# Fitting a helical minibinder to TsaE

A phenylalanine lay on a strand of our target, offering its ring amid aliphatic side chains and loops. That target was the tRNA threonylcarbamoyladenosine biosynthesis protein TsaE from a Planctomycetota bacterium.

Here is the target sequence used: MASEARAVFEFFSRGPDQTEALGAALGRLAWAGLVIALEGELGAGKTCFVRGLASGLEIEEPVTSPSFALMHEYKGRLGLLHFDAWMEGRERALLADGGDELLGSDAVCAIEWGERVQAALPEPYLRLLLTHESPTSRRLWFEVVGQGTGSQPVETLLAKLREAPEASQA

And here is the starting minibinder, 85 residues long: NEEEELSEEEEEELYELFFILFISFIILFARKGRKGGGGSFKKIFKEFMKENKDIFNENPDLKKEFVKEVKKLQKKYEKKLKKKK

Here is the predicted structure of the unmutated complex.
């Protein structure tokens, strides 16, 4: 009878600093095996959010779009596997240097253009849709993807993110 | 075969399908393989091939390329495990 309520969280970012701060809050809460699929147009803030996420994972390397490779790897409190699923022919390498060294390690996976691989992502995962609200502001829509008992850890993560100081809309 | 000369668009679609499958496997392995134990790569790969067998059966050249690339990763991963001691 009751439809299964999906955990969602909507946040309005006034600029890149807020987007990055929210990403950092998520990074501090993350655990190994978390999958985050980011969606949004070019320039909507996907890489900005991932930079924040990396900061929360205590990654000290600069995080950039993996635009010339399918995936970049970074090492921090947890590893970060940063994918770009936007594919334009065959100009991309499959893995950046060292891309295979964190496989099997404790890592978070962040997939930019995640809608392109959505059907094959292992549930549960966290979906983040970023859209423009104005030239400087963005809407961030988080949604837990997955059903049954397996999605509860991601639901709990999202509830904790909502309570983080970075999520205050004042 | 008369070389059905895949259109540029059809070639791009096959290439995209390859990358989708490859990314999906990498993510699945990153999530499950970290529980660590010998054989988890092969078990996860076998399950992945089974779950996607219709796609691979319809695209045998794609299957061949996919298996080739995953075996490259398996080789590197197994060397990594040996270096832990």
């Amino acid at each position: 009878m009751a439809s299964e309520a999906r955990a969602v969280f909507e946040f309005f970012s006034r600029g890149p600093d807020q987007t990055e701060a929210l990403g950092a809050a998520l990074g501090r809460l993350a655990w190994a095996g978390l999958v985050i699929a980011l969606e949004g147009e070019l320039g909507a803030g996907k890489t900005c959010f991932v930079r924040g996420l990396a900061s929360g994972l205590e990654i000290e390397e600069p995080v950039t779009s993996p635009s010339f490779a399918l995936m970049h790897e970074y090492k921090g409190r947890l590893g970060l596997l940063h994918f770009d699923a936007w594919m334009e022919g065959r100009e991309r390498a499959l893995l950046a240097d060292g891309g295979d060294e964190l496989l099997g390690s404790d890592a978070v996976c962040a997939i930019e253009w995640g809608e392109r691989v959505q059907a094959a992502l292992p549930e549960p995962y966290l979906r983040l849709l970023l859209t423009h609200e104005s030239p400087t502001s963005r809407r961030l829509w988080f949604e837990v993807v997955g059903q049954g008992t397996g999605s509860q850890p991601v639901e709990t993560l999202l509830a904790k993110l909502r309570e983080a100081p970075e999520a205050s809309q004042a | 075969n008369e070389e059905e000369e895949l259109s540029e668009e059809e070639e791009e679609e096959l290439y995209e399908l390859f990358f989708i499958l490859f990314i999906s496997f990498i993510i699945l392995f990153a999530r499950k393989g970290r529980k660590g134990g010998g054989g988890s790569f092969k078990k996860i790969f076998k399950e992945f091939m089974k779950e996607n067998k219709d796609i691979f059966n319809e695209n045998p050249d794609l299957k061949k390329e996919f298996v080739k690339e995953v075996k490259k990763l398996q080789k590197k991963y197994e060397k990594k495990l040996k270096k832990k001691k």

Every structure and outcome I will describe was computed, and none was measured.

The phenylalanine was the target's Phe83, and the binder's first helix covered it with Ile23 and Ile26. The third helix reached the target's Leu94 and the loop beyond. In each round, a script made one or more substitutions in the best design so far, which I will call the template.

## The strands and their neighboring loops

Round one changed Ala30 to Val, and predicted binding was enhanced. On the first helix, alanine had grazed the target's Leu81, Ser105 and Cys109; valine grazed Leu81, Ser105 and Ala107. The binder's Ile20 also picked up the target's Ala120. Such light contacts did not clearly explain the gain, but Val30 joined the template.

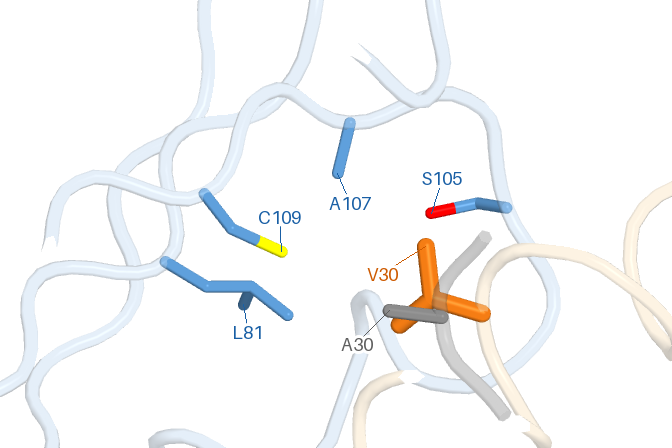
Ala30 to Val, with the old side chain gray, the new one orange, and the target's Leu81, Ser105, Ala107 and Cys109 blue. Dashes in these pictures mark polar contacts in a single prediction; the discussion ignores those that don't recur across predictions.

In round two, Ile26 to Val with Glu69 to Arg yielded a binder predicted to grip more firmly than the template. The pose shifted, and position 26 kept the target's Phe83 while trading Leu103 for Met71. On the third helix, glutamate had rested against the target's Leu94. Arginine lay against Leu70, hydrogen-bonded to the Leu94 backbone and formed a salt bridge with Asp100. A positive charge plausibly suited that acidic loop, although this round could not divide the credit. Both substitutions were kept.

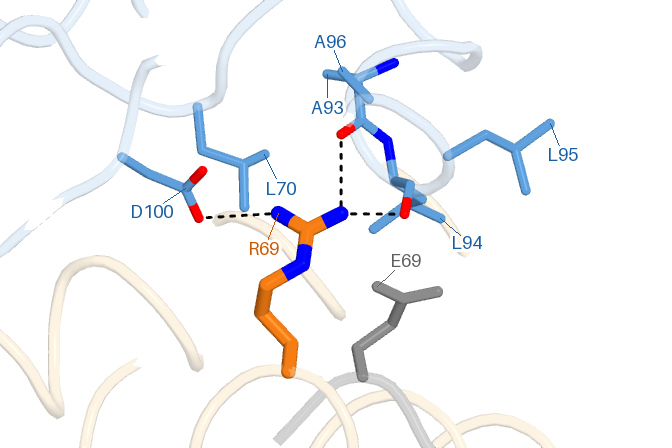
Glu69 to Arg, with the target's Leu70, Leu94 and Asp100.

Round three, Arg31 to Gln, was classed as strongly reducing predicted affinity. From the first helix, arginine had hydrogen-bonded to the target's backbone at Gly33, Pro122 and Pro124. With glutamine, the binder could not be placed reliably. I infer that the shorter, neutral side chain could not span those loops as arginine had. The template stood.

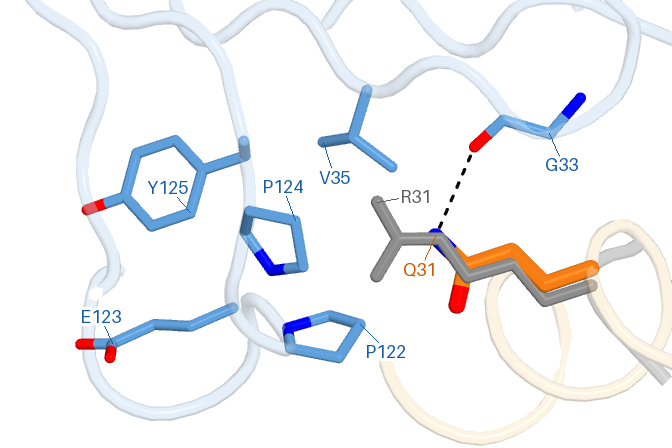
Arg31 to Gln, with the target's Gly33, Pro122 and Pro124.

## Along the acidic loop

With Lys80 to Arg in place in round four, the modelled binder engaged the target about as well as the template did. Both side chains, late in the third helix, touched the target's Leu103 and paired with Glu101. Arginine added a salt bridge to Glu73, but such pairs often gain little in competition with water. Lysine stayed.

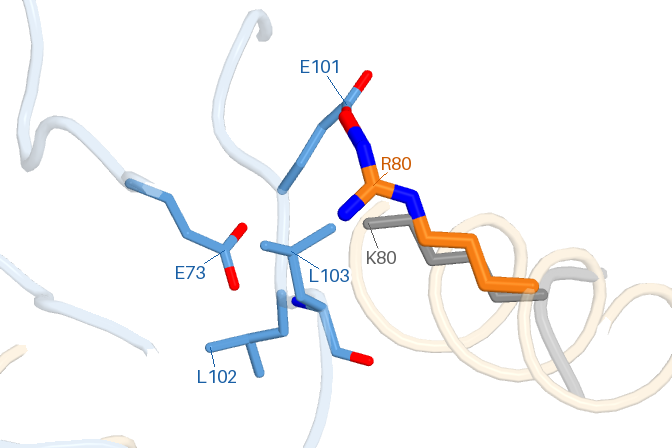
Lys80 to Arg, with the target's Glu73, Glu101 and Leu103.

For round five's Arg69 to Asp variant, predicted binding deteriorated. Aspartate leaned on the target's Leu94, giving up the backbone hydrogen bond, the Leu70 contact and the Asp100 salt bridge. The binder's Phe22 and Val26 also lost the target's Met71. A short, negative side chain probably lacked both the reach and the charge for this spot, and Arg69 remained.

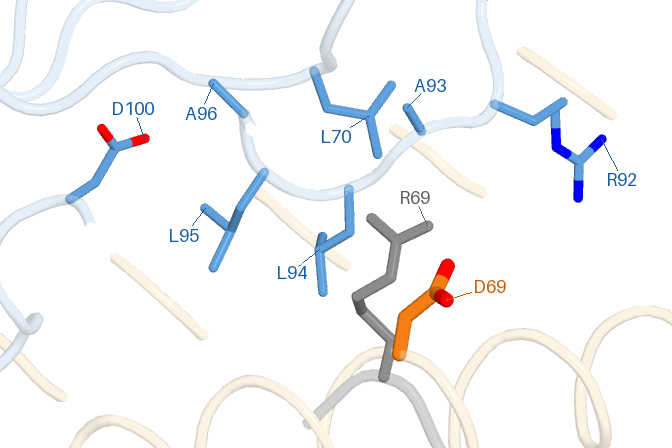
Arg69 to Asp, with the target's Leu70, Leu94 and Asp100.

## Around the target's Ala120

Round six changed Ile20 to Gln, and predicted binding was essentially preserved. On the first helix, either residue lay against the target's Val117 and Ala120, though the binder's Ile23 lost its contact with Ala120. Glutamine's methylene groups may have supplied enough nonpolar surface. The template kept isoleucine.

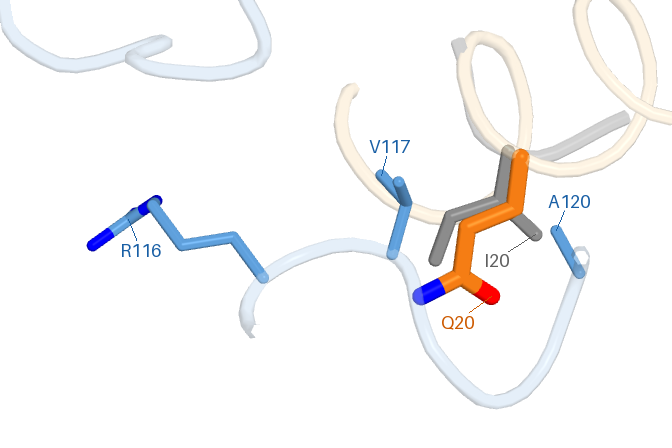
Ile20 to Gln, with the target's Arg116, Val117 and Ala120.

In round seven, Ser24 to Val yielded a binder expected to hold the target more firmly than the template. Serine, a turn beyond Ile20, had met the target's Ala120; valine reached Pro122 as well. The binder's Leu28 also settled against Pro122, and Arg31 gained a hydrogen bond to the target's Glu123 backbone, while the binder's Ile20 and Ile23 lost some packing. A branched hydrocarbon apparently suited this nonpolar patch better than a hydroxyl. Val24 was carried forward.

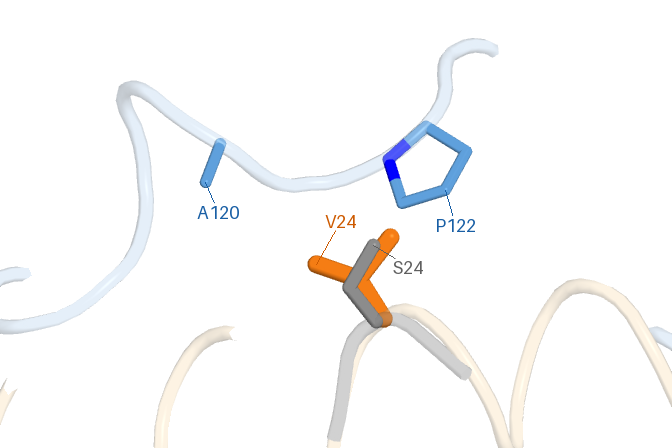
Ser24 to Val, with the target's Ala120 and Pro122.

## The loops at the rim

Round eight, Leu28 to Met with Lys80 to Trp, came out roughly neutral for predicted affinity. Methionine made no lasting contact where leucine had touched the target's Pro122. Tryptophan lay against the target's Gly104, surrendering lysine's Leu103 contact and Glu101 salt bridge. Elsewhere, the binder's Arg69 lost its backbone hydrogen bond, while its Glu11 paired with the target's Arg92. The losses were perhaps minor or offset. Neither substitution was kept.

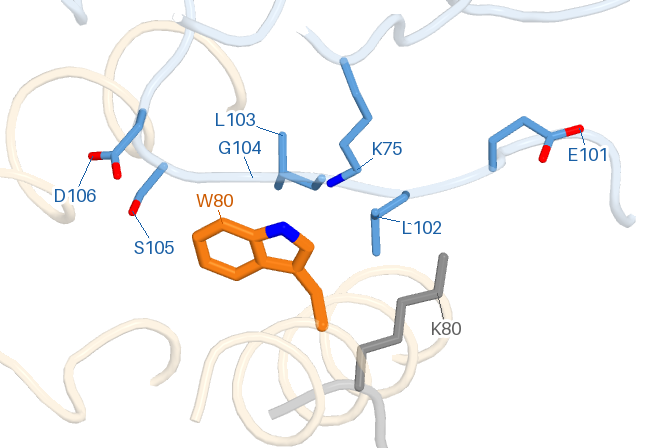
Lys80 to Trp, with the target's Glu101, Leu103 and Gly104.

With Phe29 to Tyr and Arg69 to Lys in round nine, the modelled binder engaged the target less well than the template. On the first helix, tyrosine retained the target's Leu102 and added Gly104. Lysine kept Leu70, but hydrogen-bonded to the target's backbone at Ala96 and Gly98 instead of Leu94, and lacked the Asp100 salt bridge. Positive charge alone may have been insufficient, though tyrosine could have shared the blame. Both were dropped.

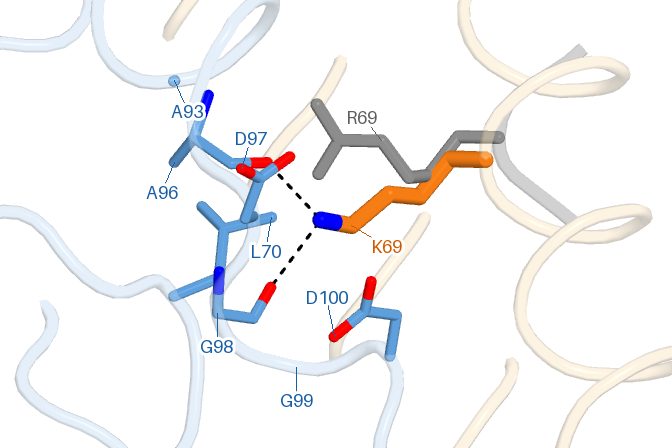
Arg69 to Lys, with the target's Leu70, Ala96, Gly98 and Asp100.

Round ten tried Lys80 to Arg on the newer template, and expected binding persisted about unchanged. This time arginine kept the target's Leu103, lost the Glu101 salt bridge and approached the positively charged Lys75. Different contacts with a similar outcome suggested a tolerant position. Lysine again stayed.

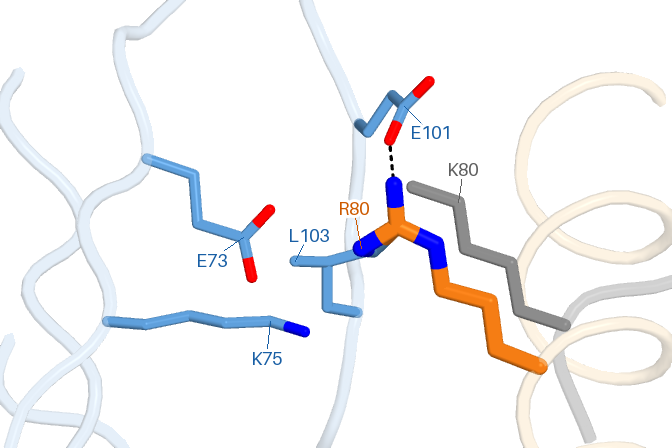
Lys80 to Arg, with the target's Lys75, Glu101 and Leu103.

## Over the target's Phe83 and Leu70

Round eleven changed Val26 to Trp, and predicted binding was greatly diminished. Valine had nestled against the target's Met71 and Phe83; with tryptophan, no trustworthy bound arrangement emerged. Since the position had accommodated isoleucine and valine, the indole was probably too bulky. Val26 was retained.

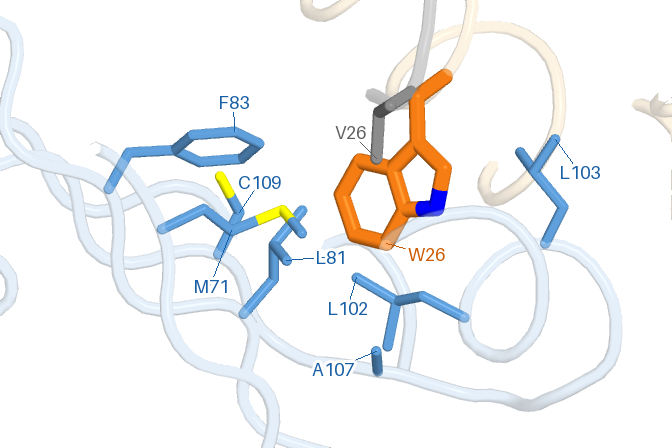
Val26 to Trp, with the target's Met71 and Phe83.

In round twelve, Phe18 to Asp with Phe22 to Tyr yielded a binder predicted to grip far less firmly than the template. Both positions lay on the first helix. Phe18 had covered the target's Leu70 and Leu94, whereas aspartate only brushed Leu95. Tyrosine kept the target's Met71 and Phe83 but lost Leu70. Bringing a charge or a hydroxyl onto this greasy surface was presumably costly, though their effects could not be separated. Neither went forward.

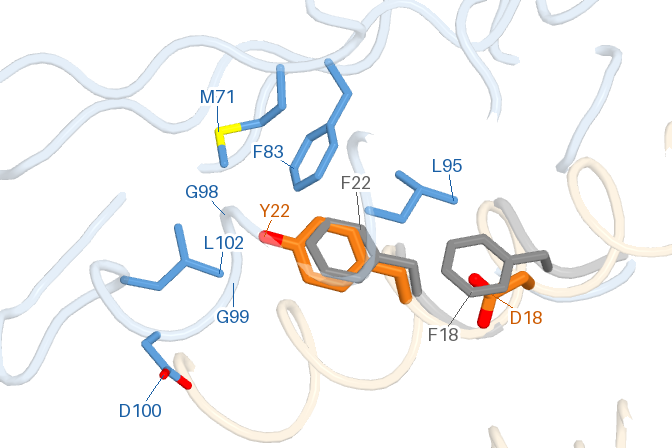
Phe18 to Asp and Phe22 to Tyr, with the target's Met71, Phe83 and Leu95.

Round thirteen, Arg69 to Ser, was classed as lowering computed affinity. Serine merely skimmed the target's Leu94, without arginine's Leu70 contact, hydrogen bond or salt bridge, and the binder's Phe18 and Phe22 lost the target's Leu70 and Met71, respectively. Because a neutral residue also fell short, I infer that arginine did more than remove a negative charge. It stayed.

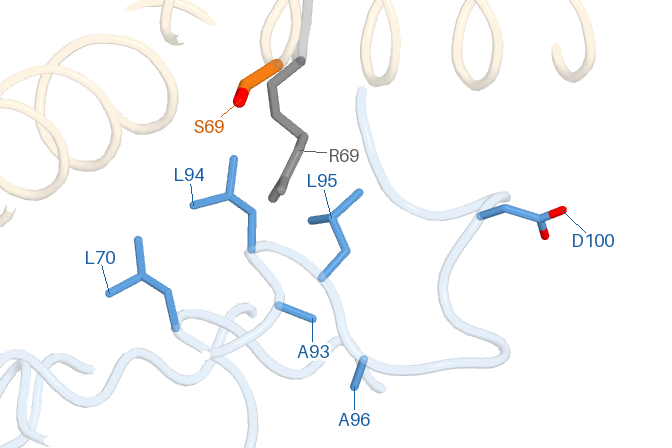
Arg69 to Ser, with the target's Leu70, Leu94 and Asp100.

With Phe19 to Leu, Phe29 to Met and Phe41 to Gln in round fourteen, predicted engagement was worse than the template's. On the first helix, Phe19 had spanned the target's Leu70, Asp84, Ala85 and Met87; leucine reached only Ala85. Phe29 and the second helix's Phe41 had both touched the target's Leu102, and neither replacement found a stable partner. Lost aromatic surface was a likely cause, but no single position could be blamed. All three rings remained.

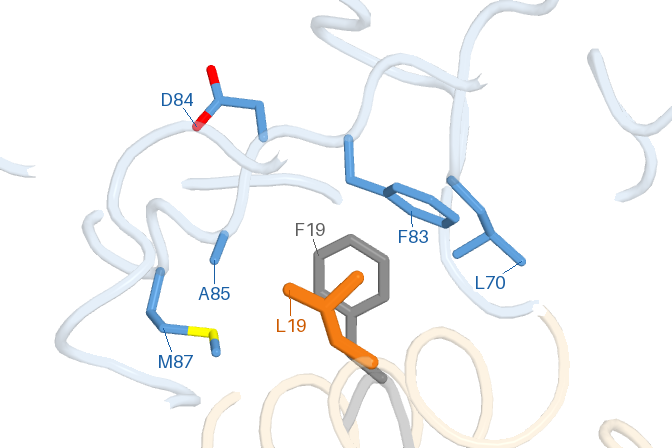
Phe19 to Leu, with the target's Leu70, Asp84, Ala85 and Met87.

## Along the binder's first helix

For round fifteen's variant, combining Tyr15 to Phe, Gly33 to Lys and Arg34 to Ala, predicted binding improved. Phenylalanine kept tyrosine's contacts with the target's Glu91 and Leu94 and added Leu95. At the helix's end, lysine rested on the target's Ser105, which glycine had scarcely reached. Position 34 exchanged a backbone hydrogen bond with Ser105 for packing against the target's Ala32. A less polar ring may have suited the leucines, and replacing glycine may have steadied the helix, but no substitution was isolated. All three entered the template.

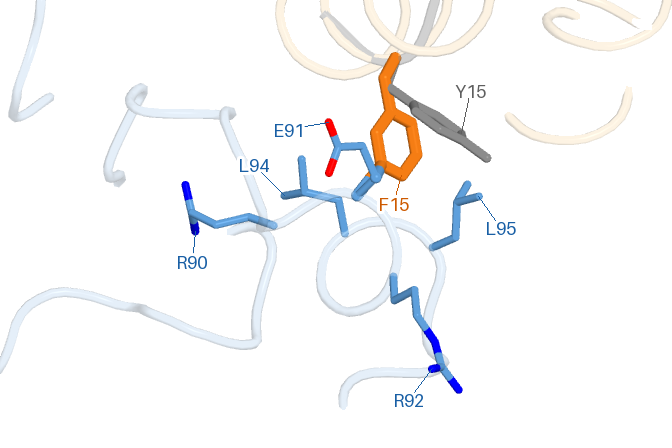
Tyr15 to Phe, with the target's Glu91, Leu94 and Leu95.

Round sixteen changed Phe19 to Gly, Ile27 to Val and Arg31 to Gln, and predicted binding was sharply diminished. Glycine hardly reached the target's Leu70 and Met87, which the ring had covered. Valine kept isoleucine's target partners, Val35, Cys109 and Pro122, and added Phe83 and Leu121. Glutamine lay against the target's Val35 and Pro122, but of arginine's backbone hydrogen bonds it retained only that to Pro124. Round three suggested that glutamine alone could explain the drop, though the missing ring may have contributed. The template stood.

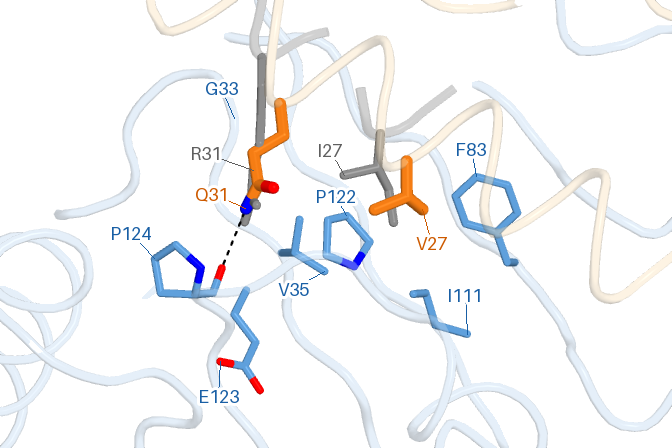
Ile27 to Val and Arg31 to Gln, with the target's Val35, Phe83, Pro122 and Pro124.

## The whole interface

The best design thus came from round fifteen, and it was predicted to bind far better than the start, with a confidently modelled interface. It carried Tyr15 to Phe, Ser24 to Val, Ile26 to Val, Ala30 to Val, Gly33 to Lys, Arg34 to Ala and Glu69 to Arg.

Here is its sequence: NEEEELSEEEEEELFELFFILFIVFVILFVRKKAKGGGGSFKKIFKEFMKENKDIFNENPDLKKEFVKRVKKLQKKYEKKLKKKK

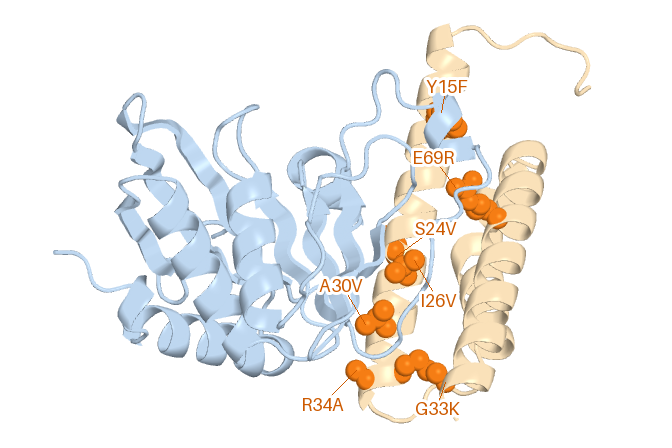
The final complex, with the target pale blue, the binder pale orange and side chains differing from the start as orange spheres.

So what did this target want? The predictions favored a nonpolar helical face, with phenylalanines at binder positions 15, 18, 19 and 22 spread over the target's Leu70, Phe83, Met87 and Leu94, although these positions were only changed in combinations. Beside them, the favored side chains were compact and aliphatic, notably valines at 24, 26 and 30. The predictions also favored two binder arginines: Arg31, to hydrogen-bond with the target's loop backbones, and Arg69, to reach both the target's Leu70 and its acidic loop. Binder positions 20 and 80 tolerated the alternatives tried. What the predictions disfavored was great bulk at 26, shortening either arginine, and combinations that stripped away aromatic rings or made that face more polar.